The starting design was a 65-residue minibinder of two helices, modelled against cytidine deaminase. Its first helix rested on a short helix near the target's C-terminus, while its second ran alongside and reached across to a helix near the N-terminus.

Target sequence: MIGVVERPEWDTYFFRMATLVATRSTCPSRAVGCVIVDMDTKHVLSTGYNGSPRGTAHCGKGCASRESGKSWEKCRAVHAELNAILNAAKNGVGTDGCRMYLTTTPCVFCSRTLINAGVKEVYAMAKYTHDDAIALLNEGGIHVKVISPVELTDLVRFV

Starting binder: NEEIRILKRKIRIQKRKVRRLMRILERVEAEGGEEAEEIAEELREIIEINEDILLKMVMRLMLMQ

Modelled complex:
């Protein structure tokens, strides 16, 4: 008997989608993907990945901020979470009350924008190591769930 | 299919490594004191590195499924 292919749970589904979105990133150091979801309908409202601003050069072979704690000021990229919000805005799609799935938690700078964009929840596969945006997001009323890589292995055990 | 089996095995091995490090950290944190906290900080850095390795393997598996 051939086994039945199991439908992924919603969190697994959206994390896989965010991971796929991240593959479009041109960042040689860290590819980040974001999916914004209406949790009442399970519709994807927007997606975004980190990358150089539209119409500007991609990062070259070497990345000046490859060691992200050392040369942040040289990074040209707009973050995935911000690009997702901007893409929603450009298409006339509201983000109030949404859940955001990210391959890593947002930085403190982007977190200010997420609060004012009305994001309700942030689910992430990894914690961003350079600042503690979680406290700011919580203060702004955003529920943050970070799934450790160990816990994440349970989400991918099927297929 | 063989690539998936090999990757799953690598993930299992890395998962055990991270869990072992976390248990060691838990014991060190329970001891308390300045020396224990210094050791705990080193362990947290090692765990972070190994969690990043595990995350990259899991993300690869997600794209193969």
């Amino acid at each position: 008997m051939i086994g039945v292919v199991e439908r992924p749970e919603w969190d697994t589904y959206f994390f896989r989608m965010a991971t796929l979105v991240a593959t479009r990133s041109t960042c040689p150091s860290r590819a980040v993907g974001c999916v914004i979801v209406d949790m009442d309908t399970k519709h994807v409202l927007s997606t975004g990945y980190n990358g150089s601003p539209r119409g500007t050069a991609h990062c070259g072979k070497g990345c000046a901020s490859r060691e992200s704690g050392k040369s942040w000021e040289k990074c040209r990229a707009v973050h995935a979470e911000l690009n997702a919000i901007l893409n929603a805005a450009k298409n006339g799609v509201g983000t109030d009350g949404c859940r955001m799935y990210l391959t890593t938690t947002p930085c403190v700078f982007c977190s200010r924008t997420l609060i004012n964009a009305g994001v309700k929840e942030v689910y992430a596969m990894a914690k961003y190591t350079h600042d503690d945006a979680i406290a700011l997001l919580n203060e702004g009323g955003i529920h943050v769930k970070v799934i450790s890589p160990v816990e994440l292995t349970d989400l991918v055990r099927f297929v | 299919n063989e690539e998936i089996r090999i990757l799953k095995r690598k993930i299992r091995i890395q998962k055990r490594k991270v869990r072992r490090l976390m248990r060691i950290l838990e014991r060190v944190e329970a001891e308390g004191g300045e020396e224990a906290e210094e050791i705990a900080e080193e362990l947290r850095e090692i765990i972070e590195i190994n969690e990043d390795i595990l995350l990259k393997m899991v993300m690869r598996l997600m794209l193969m499924q």

All structures and changes in binding described here came from computation, not experiment. Each variant was compared with the parent, meaning the best design up to that point, and mutations always refer to the binder.

The first variant, M59Q, replaced a second-helix methionine that lay against the target's T19, T103 and M125. The mutation was predicted to be tolerated, with no real gain, so the parent stayed. Glutamine kept only T19, a loss that seemed to matter little in this design.

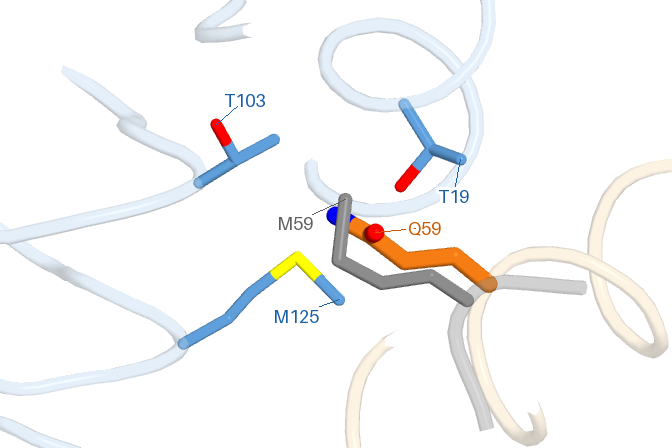
M59Q near the target's T19, T103 and M125, with the old side chain gray, the new one orange and target residues blue. Only one of the repeated predictions is pictured each time, with dashes for its possible hydrogen bonds; the discussion ignores those that don't recur across predictions.

K15L/E51N changed both helices. K15 had touched the target's V150 and T153, hydrogen bonding to T153 and forming a salt bridge with D154, while E51 had rested on its P149. The pair was predicted to be highly advantageous and became the parent. L15 covered P149, V150 and T153, and N51 only grazed A126 and P149. Leucine plausibly suited this largely nonpolar patch, though the variant alone could not divide the credit.

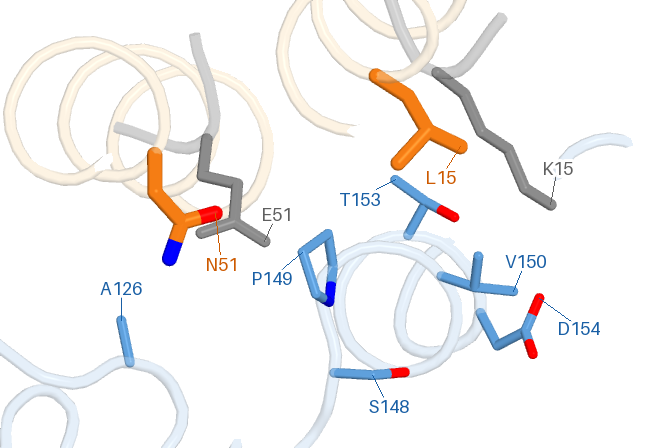
K15L/E51N beside the target's A126, P149, V150, T153 and D154.

M59Q was then tried on the new parent, where the methionine touched the target's T19 and T103. This time the prediction was damaging. Glutamine reached T19 and M125 but left T103, and the binder's L55 lost the target's A126. The cost of a polar amide here apparently depended on the surrounding interface.

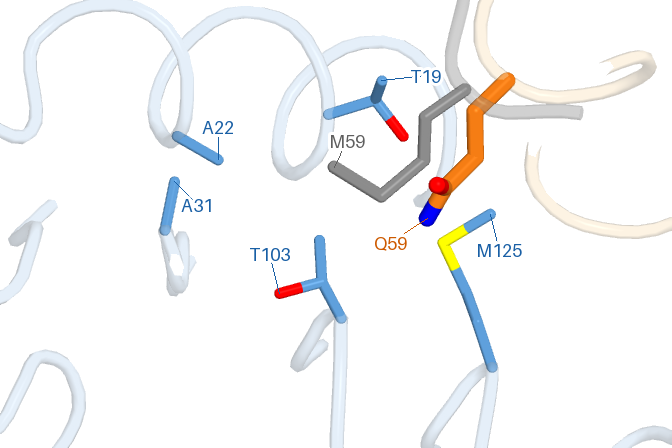
M59Q with the target's T19, A22, T103 and M125.

M62E put an acid in place of a methionine nestled among the target's R16, T19, M125, L155 and V156. It was predicted to be severely damaging. No reliable binding pose emerged, so the new contacts were unknown, but burying a charge in such greasy surroundings is usually costly.

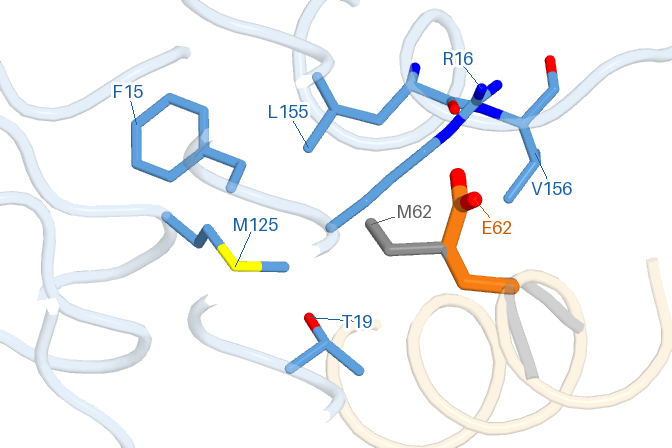
M62E laid onto the parent's pose, among the target's R16, T19, M125, L155 and V156.

L15K/L63I altered the leucine covering the target's P149, V150 and T153, along with one lying on its T19, L20 and T23. Together they were predicted to do heavy damage. K15 held only T153, with a hydrogen bond, and I63 only T23. Both sites lost nonpolar contact, so either could have been responsible.

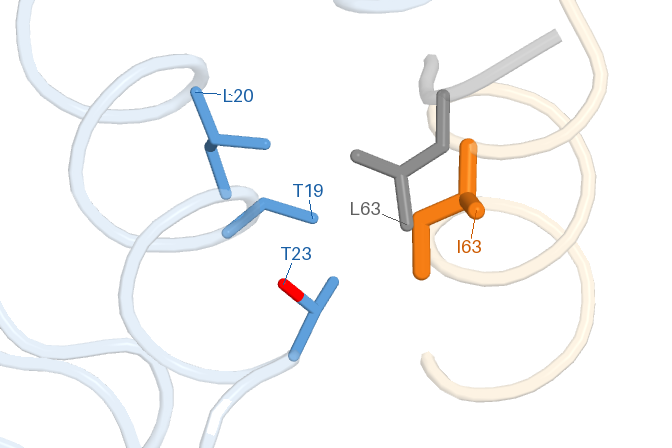
L63I next to the target's T19, L20 and T23.

At the binder's tip, Q65D removed a glutamine that hydrogen bonded to the backbone of the target's R157. The change was predicted to be tolerated, and the parent was retained. Aspartate found no lasting partner, suggesting that this terminal bond was worth little.

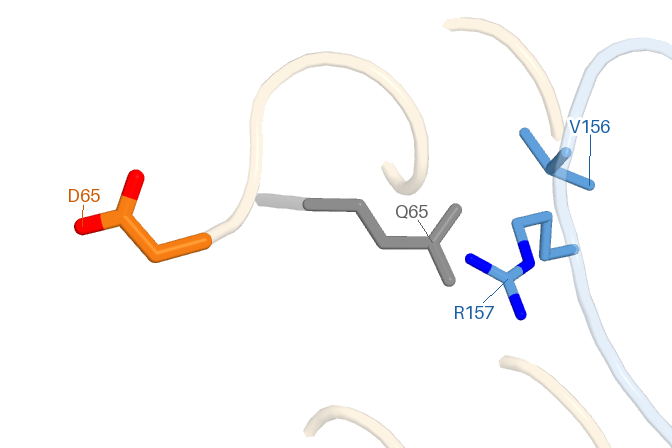
Q65D near the target's V156 and R157.

L15K/A30E again replaced the leucine on the target's P149, V150 and T153, this time along with an alanine that had no regular target contact. The predicted effect was strongly damaging. K15 touched V150 and hydrogen bonded to T153 but missed P149, while E30 stayed clear of the target. That made the lysine the likelier culprit, although an effect of E30 on the binder's fold remained possible.

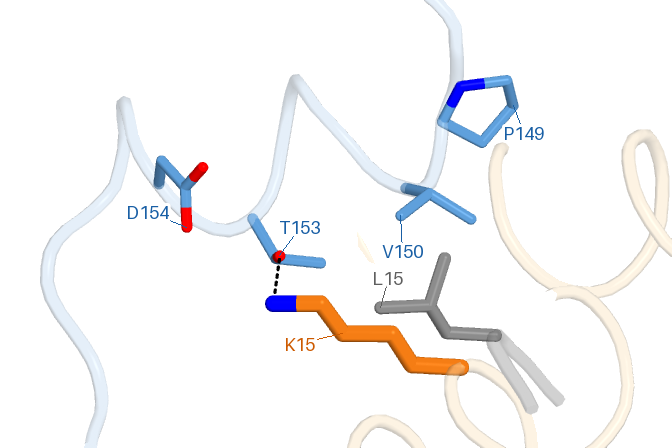
L15K with the target's P149, V150, T153 and D154.

One turn along the first helix, R19L replaced an arginine leaning on the target's V150. It was predicted to be advantageous and was carried forward into a new parent. Leucine touched the same valine, so the gain probably came from offering it a fully nonpolar neighbor in place of a long, charged one.

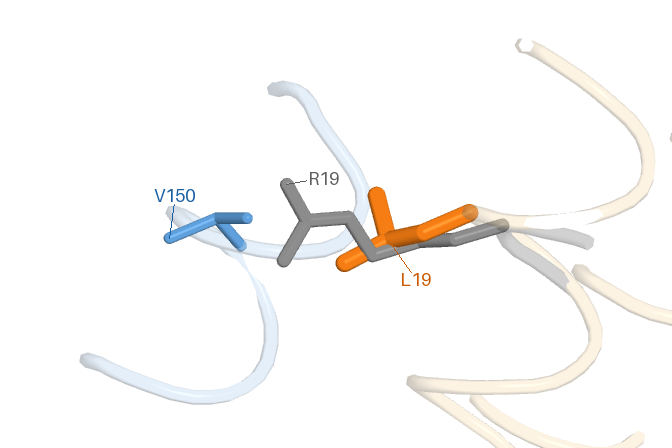
R19L beside the target's V150.

E48Q neutralized a glutamate that formed a salt bridge with the target's K127 and touched T129. The swap was predicted to be tolerated but was not adopted. Glutamine hydrogen bonded to the backbone of the target's Y128 instead, perhaps trading one modest polar interaction for another.

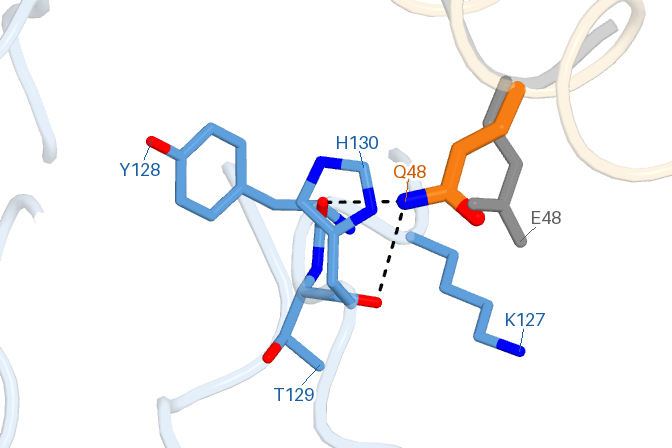
E48Q by the target's K127, Y128 and T129.

L55N changed a leucine seated against the target's M125, A126 and L152. Here the prediction was damaging. Asparagine kept those neighbors and added a hydrogen bond to the backbone of the target's T103, which apparently did not repay the loss of hydrophobic surface.

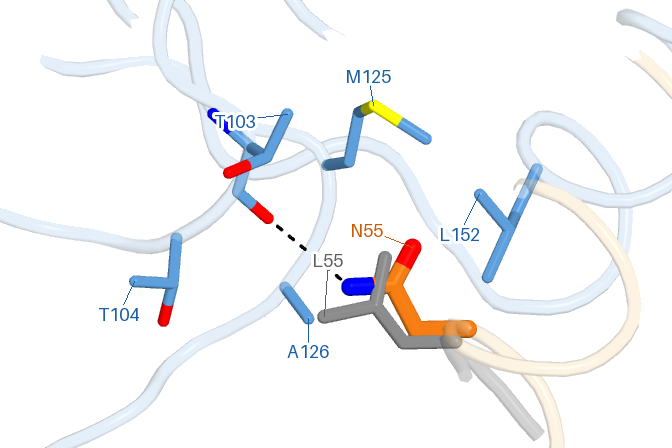
L55N among the target's T103, M125, A126 and L152.

L15I exchanged the leucine on the target's P149, V150 and T153 for its isomer. This was predicted to be very damaging. Isoleucine retained P149 and T153 but lost V150. Branching closer to the backbone probably changed its reach, so shape seemed to matter as well as greasiness.

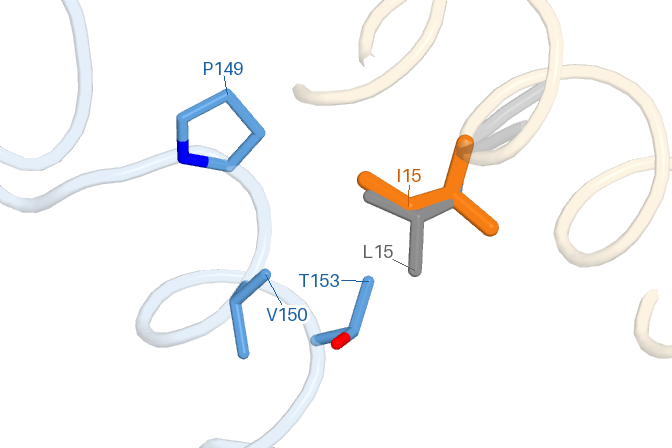
L15I against the target's P149, V150 and T153.

L55T returned to the leucine facing the target's M125, A126 and L152. Threonine, too, was predicted to be damaging. It touched the same residues, so the contacts alone gave no explanation, but like asparagine it is smaller and more polar than leucine and likely filled the site less well.

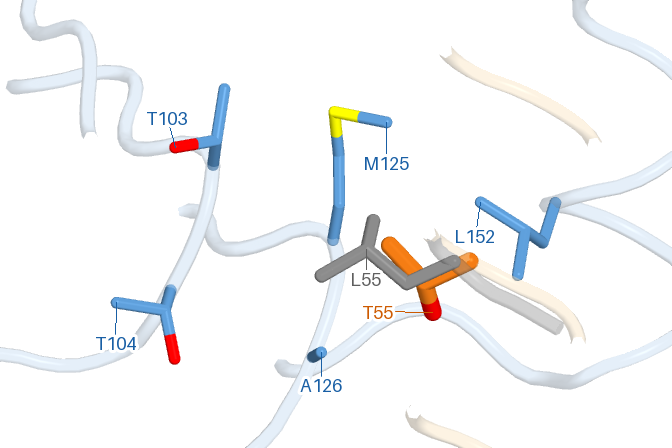
L55T with the target's M125, A126 and L152.

E3A trimmed a glutamate near the binder's N-terminus that had no persistent target contact. It was predicted to be tolerated, leaving the parent in place. Alanine did not engage the target either, consistent with a position outside the interface.

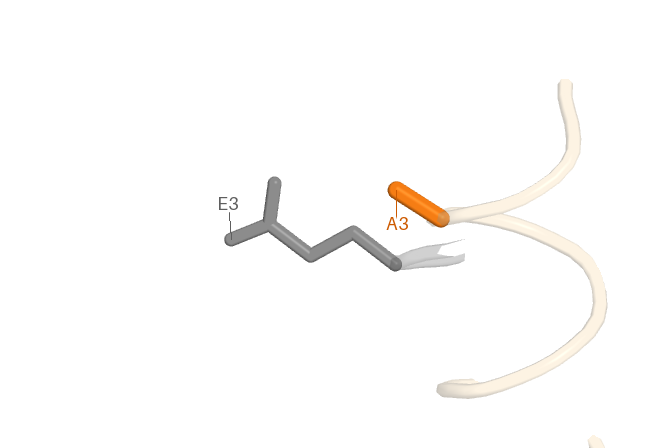
E3A, with no target residue close enough to draw.

I11T/L63K replaced an isoleucine on the target's F158 and the leucine on its T19, L20 and T23. Severe damage was predicted for the combination. T11 merely brushed V156, and K63 kept only T23. Each mutation gave up a hydrophobic contact, and their shares of the harm could not be separated.

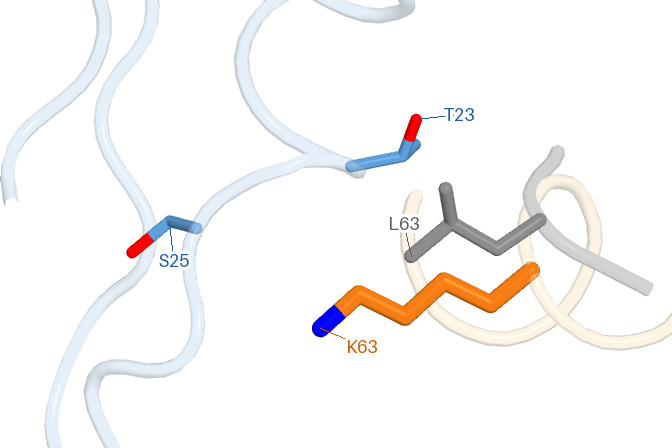
L63K near the target's T23 and S25, with the old binder laid onto the new pose.

L15K was next made alone, removing the leucine from the target's P149, V150 and T153. It was predicted to be strongly damaging. Lysine touched V150 and recovered its hydrogen bond to T153 and salt bridge with D154, but it left P149 and sat near the like charge of R157. The binder's V18 and M22 also slipped off P149. This reversal suggested that leucine had driven much of the earlier gain from K15L/E51N, and that L15K could by itself account for the losses in the pairs containing it.

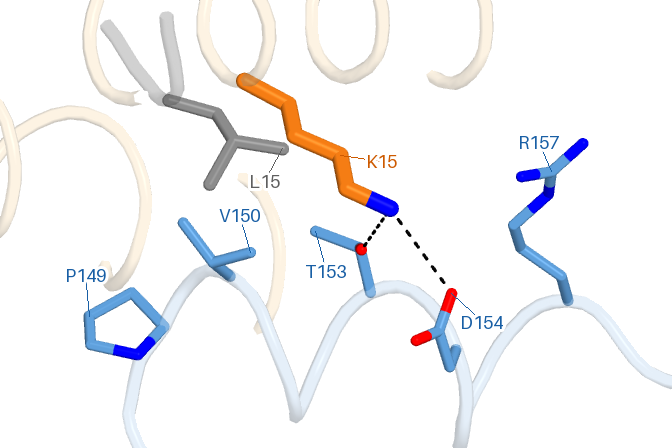
L15K among the target's P149, V150, T153, D154 and R157.

M59Y placed an aromatic ring where methionine touched the target's T19 and T103. The prediction was for a highly damaging change. Tyrosine kept both contacts, added M125 and hydrogen bonded to T103, yet the binder's L63 lost the target's L20. The rigid ring may have nudged the helix out of place, so extra contacts did not mean a better fit.

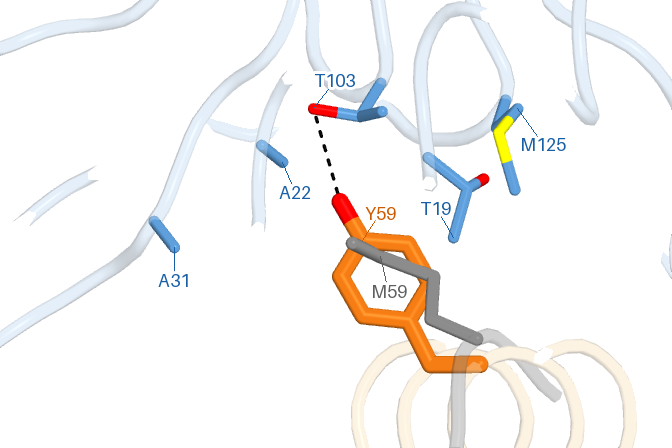
M59Y with the target's T19, A22, T103 and M125.

K8I/M62L changed a lysine that lay on the target's F158 and hydrogen bonded to the backbone of V159, plus the methionine against its R16, T19, L155 and V156. The pair was predicted to be tolerated, without displacing the parent. I8 kept F158 but not the hydrogen bond, and L62 kept all of methionine's neighbors. Nonpolar contact seemed sufficient at both sites, though opposing effects could have cancelled.

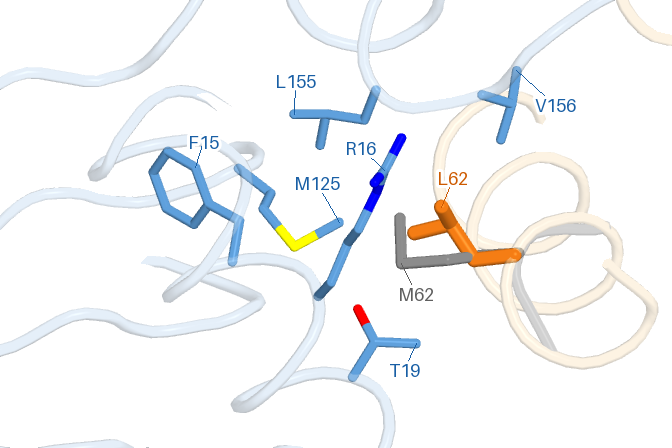
M62L among the target's R16, T19, L155 and V156.

V58W enlarged a valine resting on the target's L152 and T153. Tryptophan was predicted to be severely damaging. The complex had no trustworthy pose, possibly because the bulky ring could not fit where the helices met closely.

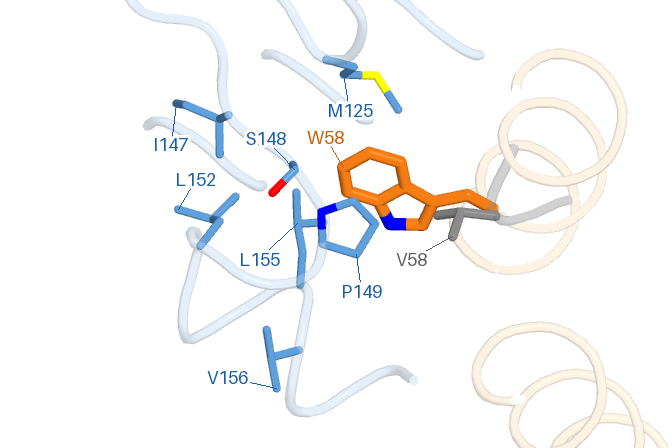
V58W laid out beside the target's M125, P149, L152, L155 and V156.

M62E was retried on the current parent, whose methionine touched the target's R16, T19, L155 and V156. Once more it was predicted to be very damaging. Glutamate stayed against T19 and formed a salt bridge with R16, but lost L155 and V156. The charge pair apparently could not replace that hydrophobic packing.

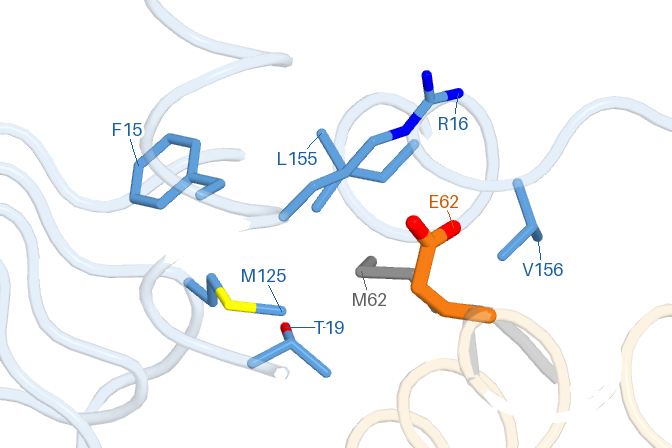
M62E with the target's R16, T19, L155 and V156.

The best design overall was therefore K15L/R19L/E51N. It had a confidently modelled interface and was predicted to bind far better than the start.

Final binder: NEEIRILKRKIRIQLRKVLRLMRILERVEAEGGEEAEEIAEELREIIEINNDILLKMVMRLMLMQ

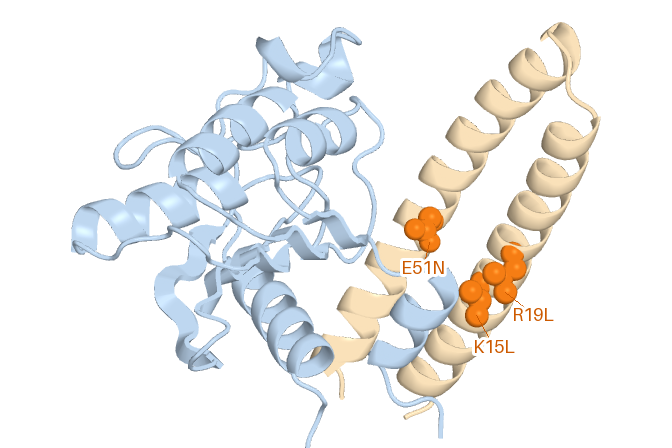
The final complex, with the target pale blue, the binder pale orange and side chains that differ from the start as orange spheres.

For this target, the predictions favor well-fitted nonpolar side chains on both binder helices. On the first, they favor leucine at 15 over the target's P149, V150 and T153, where neither lysine nor isoleucine could substitute, and leucine at 19 against V150. On the second, they favor leucine at 55 against the target's M125, A126 and L152, a compact residue such as valine at 58, flexible methionine at 59, and methionine or probably leucine at 62 against L155 and V156. The binder's I11 and L63 look worth keeping, although they were only changed in pairs, while positions 3, 48 and 65 appear more forgiving.

The predictions argue against charge at binder positions 15 and 62, small polar residues at 55, and large rings at 58 and 59. At these core positions, a new hydrogen bond or salt bridge never made up for a poorer hydrophobic fit.